Designing a minibinder against an archaeal GHMP kinase domain

The target was a GHMP kinase C-terminal domain-containing protein from a Thermoprotei archaeon. Its site centred on two strands with largely nonpolar side chains, flanked by helices and a loop near the end of the chain.

Target sequence: MRRSSGSVHAPVRERYLRGDPEVIEAVRRLIEIAEEGERAIIRSDWSSLGELMNENYDVAREVGWAYEIDDKLRRIGLRNGAIAGKLGSAGNGGVMVFLCPEGRKRVIRALRKAGVKVFVPEMSSGVR

The starting binder, 63 residues long: VKFKKGFSVLLVFKNASSSSDEAFEKYKRDIEDVKAKFSSSSSSSEDDDVRTLKYILFGDDKL

Co-folded model of the target and the binder:
């Protein structure tokens, strides 16, 4: 029987609260990545941002947060033009995030063909 | 900070049961709530976009 879990946070949180060294180090590195990522966003350095997103995925994968479906979807995105893909942030189980500097229509088509929903958030600067 | 046209962040919902559809719709709502919060208290729409993108990519809650 395969157990599907949308509660990735519960096992990680329990291990974190108990002081599991691998989880503590992973969380520390993810925080550092987020800080560096914010600076990359401010500078519009999309290449560096992409590298940080991919490292975020690698860290998550090392501690067992990524499933085979995540690897598959990420590979589809990257093969079709995304420069980076990672798991959604805490509280957002079941979501992946991709960075696409160009050619996003091809990435979107490929992912939708794999049977997933794709949403493109509108940036807030369009208010009026 | 100004975002170039032609760059996109894609949110991808993994295939699952109907409860996963609710999770995806909730996540879309959470993003809109965050955007509204920043817009109401921000002095610059460019700062709003940076904060929103950081939230989408890295989350400010815990990770």
């Amino acid at each position: 029987m395969r157990r599907s879990s949308g509660s990735v946070h519960a096992p990680v949180r329990e291990r974190y609260l108990r002081g599991d060294p691998e989880v503590i180090e992973a969380v520390r590195r993810l925080i550092e990545i987020a800080e560096e990522g914010e600076r990359a966003i401010i500078r519009s350095d999309w290449s560096s941002l992409g590298e940080l997103m991919n490292e975020n995925y690698d860290v998550a994968r090392e501690v067992g947060w990524a499933y085979e479906i995540d690897d598959k979807l990420r590979r589809i995105g990257l093969r079709n033009g995304a420069i980076a893909g990672k798991l959604g942030s805490a509280g957002n189980g079941g979501v992946m995030v991709f960075l696409c500097p160009e050619g996003r229509k091809r990435v979107i088509r490929a992912l939708r063909k794999a049977g997933v929903k794709v949403f493109v958030p509108e940036m807030s600067s369009g208010v009026r | 900070v100004k975002f170039k046209k032609g760059f996109s962040v894609l949110l991808v919902f993994k295939n699952a049961s109907s409860s996963s559809d609710e999770a995806f719709e909730k996540y879309k709502r959470d993003i809109e709530d965050v955007k509204a919060k920043f817009s109401s208290s921000s002095s610059s729409s460019e700062d709003d976009d940076v904060r929103t993108l950081k939230y989408i990519l890295f989350g400010d809650d815990k990770l």

The binder laid its own strand between target segments V95 to C100 and K117 to F119, pairing through the backbone with both. Its first helix covered target F119, and its second lay against target I41, W46 and L49. All structures and effects on binding here were computed and scored from predicted interfaces, not measured. Each trial edited the best binder so far, the reference, and was compared with it.

Trial 1, G6I/V9L/F24D, was inferior by the score, and the start remained the reference. Binder G6, in the opening loop, had made a backbone hydrogen bond with target E102, V9 had grazed the target strands, and F24 in the first helix had rested on target K117 and F119. The edited binder could not be placed reliably, so its contacts offered no explanation. Replacing an aromatic ring with a charge beside F119 was one plausible cost.

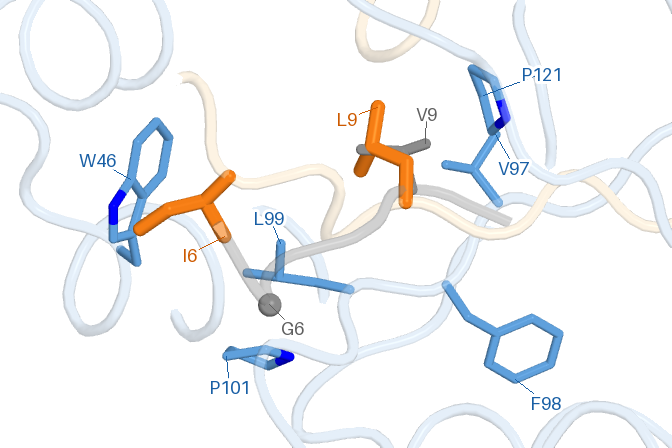
V9L and G6I near target W46, V97, L99 and P121, with old side chains gray, new ones orange and target residues blue. These views use one predicted model apiece and draw its polar contacts as dashes; the text follows the consensus of the predictions, so the two can differ.

Trial 2, G6S/V9I/S45D, scored about level and was not kept. Isoleucine 9 reached target L99, but serine 6 lost the backbone bond to target E102, and aspartate 45, in the second helix, found no steady partner. Small gains and losses may have cancelled.

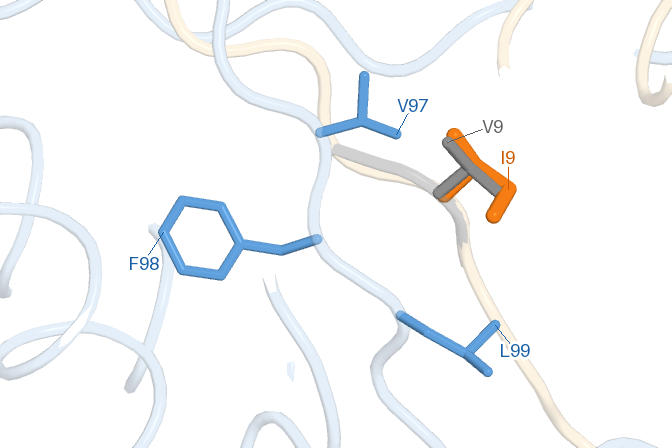
V9I beside target V97, F98 and L99.

Trial 3, F7Y/S8A, also left the score about unchanged and was set aside. Binder F7 had sat against target W46, L99 and P101, whereas the tyrosine met M123. Position 8 lost its hydrogen bonds to target C100 and R104 and only brushed V97, F98, F119 and V120, suggesting that this stretch had shifted.

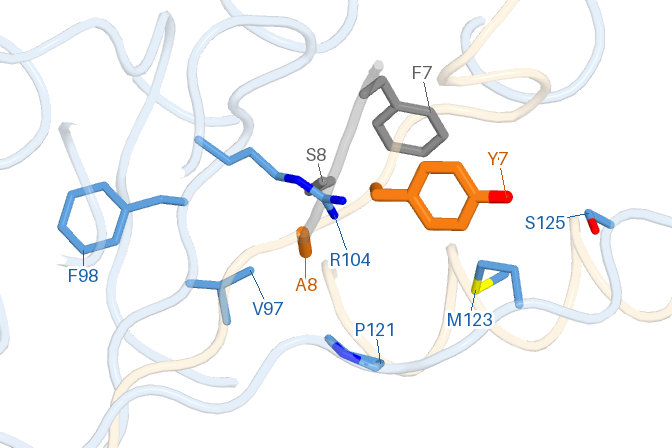
F7Y/S8A with target V97, F98, R104 and M123, the old binder laid onto the new pose.

In trial 4, F7V/K35M made no real difference, and the reference stood. The smaller valine kept target W46 and L99 but no longer reached P101. In the first helix, methionine 35 leaned on target E122, where the lysine had hydrogen-bonded to the backbone.

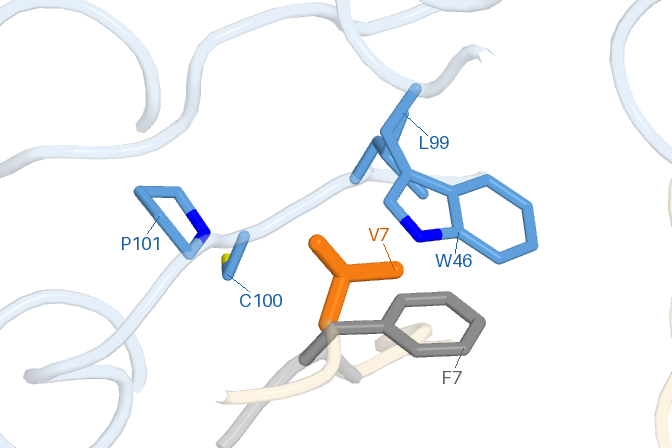
F7V near target W46, L99 and P101.

Trial 5, I56F, ended in a tie and was dropped. The ring, on the second helix, kept the isoleucine's contact with target P121 and added M123. There seemed to be room for more bulk, but no reward for it.

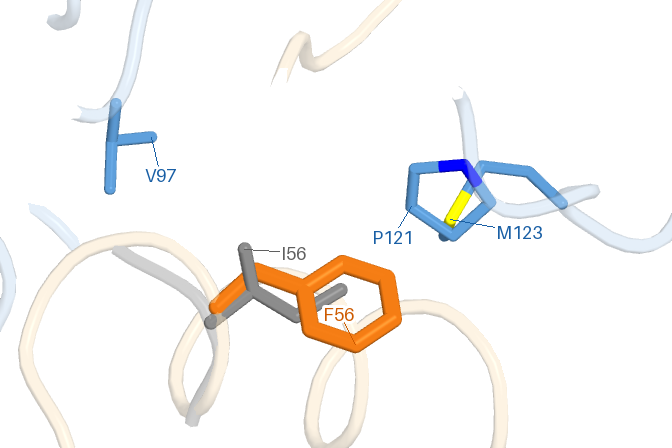
I56F beside target P121 and M123.

Trial 6, S8A alone, was superior by the score and became the reference. At the start of the binder strand, the alanine kept the backbone bond to target C100 and packed against R104, to which the serine had hydrogen-bonded. Binder V1 also settled onto target I41 and W46, and K2 bonded to target S44. A methyl group may have suited the nonpolar stem of the arginine better than a hydroxyl. In trial 3, F7Y had apparently masked this benefit.

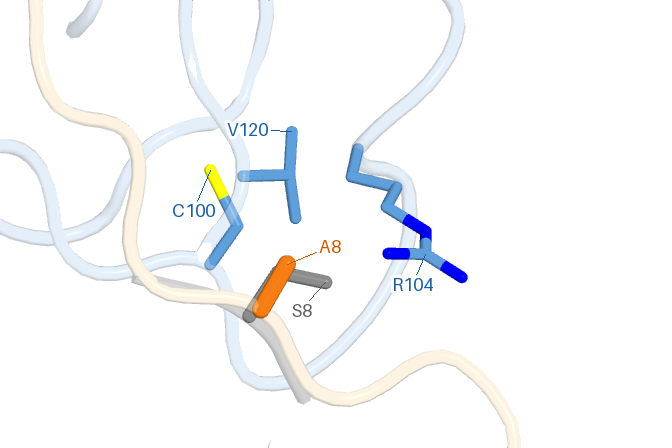
S8A among target C100, R104 and V120.

Trial 7, V9A/K14L, proved inferior by the score and was discarded. Binder K14, just past the strand, had formed a salt bridge with target D70 and a hydrogen bond to the G93 backbone. Leucine still touched target L73 and G94 but could make neither polar link, a likely cost. Alanine 9 only skimmed the target, much as valine had, though its share could not be separated.

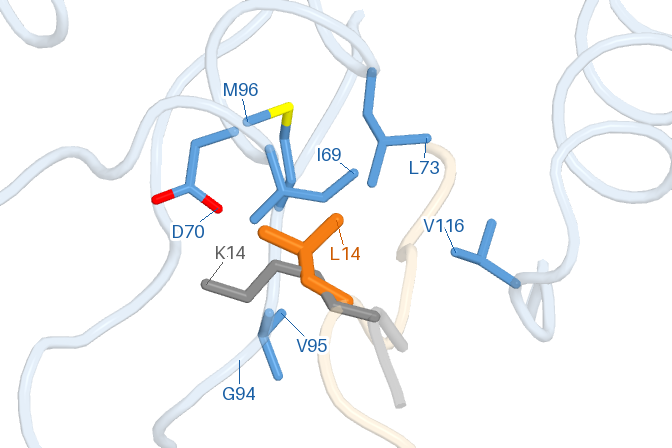
K14L near target D70, L73, G94 and M96.

With trial 8, F3L/S45P, came a design superior by the score, and both edits were carried forward. Leucine 3, in the opening loop, kept target W46 and M123 and added V127. Proline 45 rested on target S124 and S125, where serine had scarcely reached S124, and binder G6 gained a backbone bond with target R128. Together the edits seemed to engage the target's tail more closely.

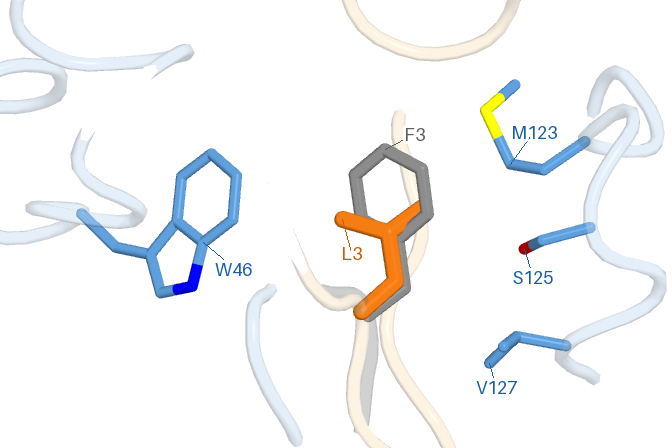
F3L with target W46, M123 and V127.

Trial 9, E32R/K35M/D49I, was superior by the score and supplied the next reference. Binder E32, in the first helix, had lacked a steady partner, while the arginine lay on target F119, as I31 now did too. Methionine 35 exchanged the lysine's bond to target E122 for packing on P121. In the second helix, isoleucine 49 gave up the aspartate's hydrogen bonds to target S124 and S125 and simply touched S124. The new contacts with target V127 and R128 disappeared as well. Better coverage of the nonpolar F119 and P121 patch may have outweighed these losses, but no edit could be credited alone.

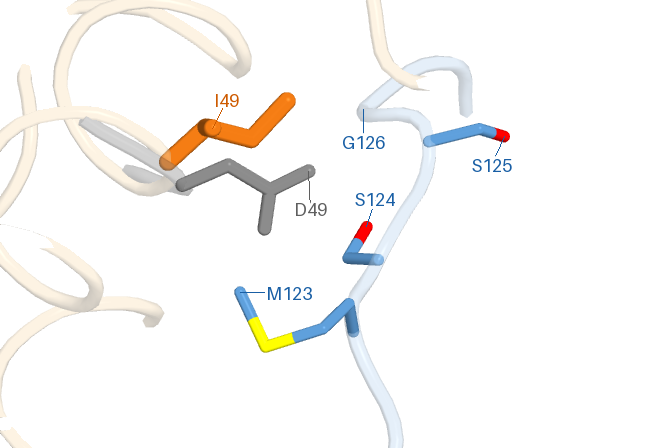
D49I beside target M123, S124 and S125.

Trial 10, F7V/L11D, was far inferior by the score and was rejected. Valine 7 retained only target W46. Binder L11, in mid-strand, had packed on target V97, F119 and P121, and the aspartate lost V97 while placing a charge among nonpolar groups. Since F7V had been tolerated in trial 4, on an earlier background, L11D was the likelier cause.

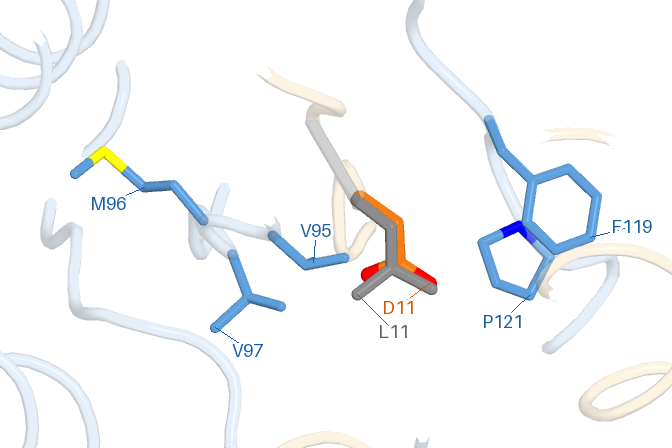
L11D among target V97, F119 and P121.

Trial 11, L11P, came out inferior by the score, leaving the reference in place. Proline kept a backbone bond with target F119 but also lost V97, while binder L10 and V12 lost their packing on target F98 and M96, respectively. Proline has no backbone NH and fits poorly within a strand, so it probably disturbed its neighbours too.

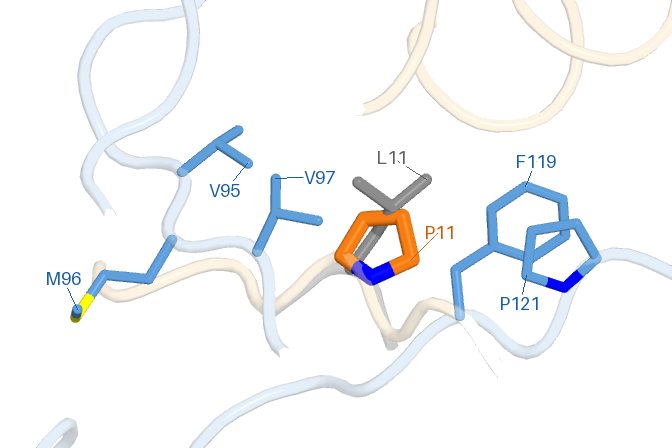
L11P near target M96, V97, F119 and P121.

For trial 12, Y27L/D30E, the score stayed about the same, and neither first-helix edit was adopted. Leucine touched target V95 as the tyrosine had, and position 30 had no steady contact with either side chain. The aromatic ring at 27 appeared dispensable.

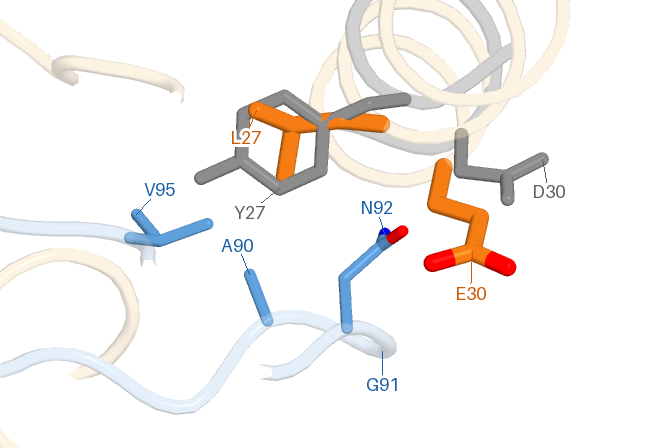
Y27L/D30E near target N92 and V95.

Trial 13, A8N/L11I/L57W, gave a design far inferior by the score, which was not retained. Asparagine 8 lost the packing on target R104, while isoleucine 11 preserved the leucine's contacts. Tryptophan 57, in the second helix, added target I41, W46 and L99 to the leucine's L49 and M53, but binder V1 and L3 lost W46. The large ring may have displaced the opening loop, although A8N could also have contributed.

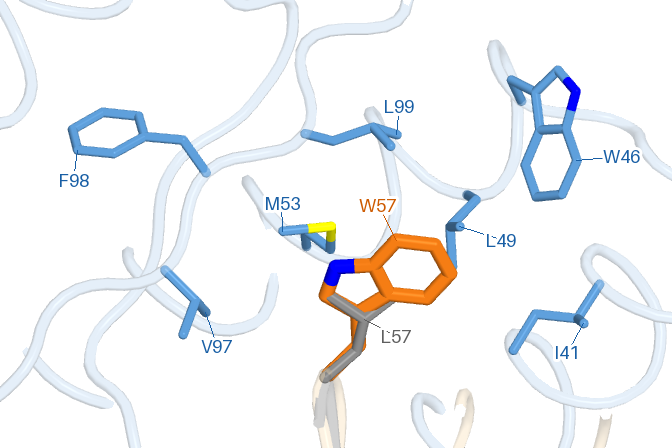
L57W among target I41, W46, L49, M53 and L99.

Trial 14, L10R/L63I, was far inferior by the score, and the reference held. Binder L10 had filled a nonpolar pocket of target F98, C100, V107, I108 and V120. Arginine kept most of these and bonded to the backbone of target R104, but brought its positive charge close to that residue's own. This probably mattered more than the binder's last residue moving from target Y16 to V27.

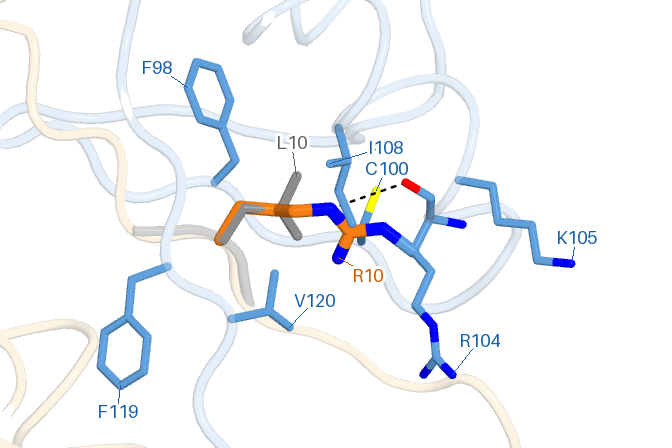
L10R with target F98, C100, R104 and I108.

In trial 15, L3I/A8L was likewise far inferior by the score and was abandoned. Isoleucine 3 held target W46 but lost M123. Leucine 8 kept C100 and R104 and added target V120. The contacts did not explain so large a drop, though crowding at position 8 would fit both this result and that with asparagine.

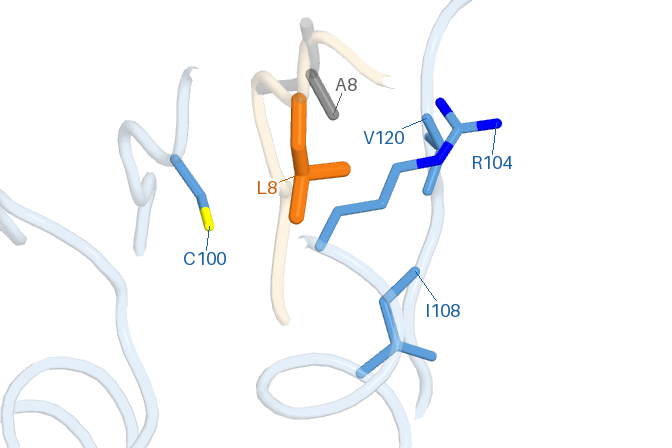
A8L beside target C100, R104 and V120.

Trial 16, L10E/I31E, turned out far inferior by the score and was not kept. Glutamate 10 lost packing on target F98, V107 and V120. Glutamate 31 put another charge against target F119 and P121, and binder R32 left F119. Designs with either charge at position 10 had now fared badly, suggesting that the pocket favored a nonpolar group, although both carried a second edit.

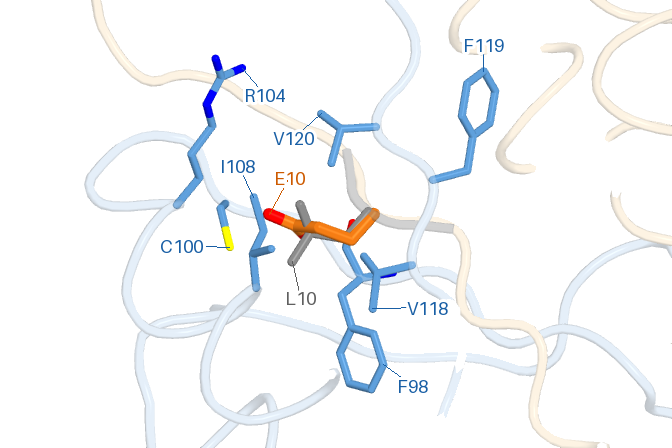
L10E among target F98, C100, I108 and V118.

The best design was therefore that of trial 9, carrying F3L/S8A/E32R/K35M/S45P/D49I. It was far superior to the start by the score, and its interface was predicted with confidence.

Its sequence: VKLKKGFAVLLVFKNASSSSDEAFEKYKRDIRDVMAKFSSSSSSPEDDIVRTLKYILFGDDKL

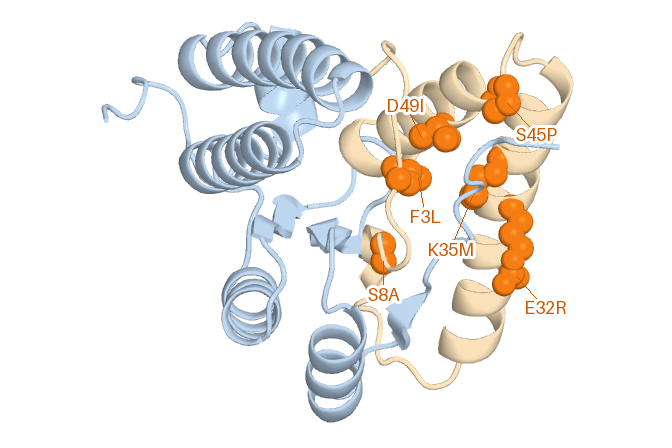
The whole final complex, with the target pale blue, the binder pale orange and side chains that differ from the start as orange spheres.

For this target, the predictions favored a binder strand at positions 8 to 13, paired through its backbone with both target strands. It did best with a small alanine at 8 beside target R104, leucine at 10 in the F98 pocket, leucine at 11 over V97, F119 and P121, and lysine at 14 within reach of target D70.

Around that strand, they favored nonpolar binder residues 1, 3 and 7 against target W46, and cover for target F119 and P121 from binder F24, I31, R32 and M35. In the second helix, binder P45 and I49 met the target's tail, while L53, L57 and F58 lay on the target helices. Binder positions 27, 30 and 56 tolerated the substitutions tried.

The predictions argued against proline at 11 and, from combined edits only, against charges at 10, 11, 24 or 31, larger residues at 8 and tryptophan at 57. Added contacts alone did not reliably improve predicted binding.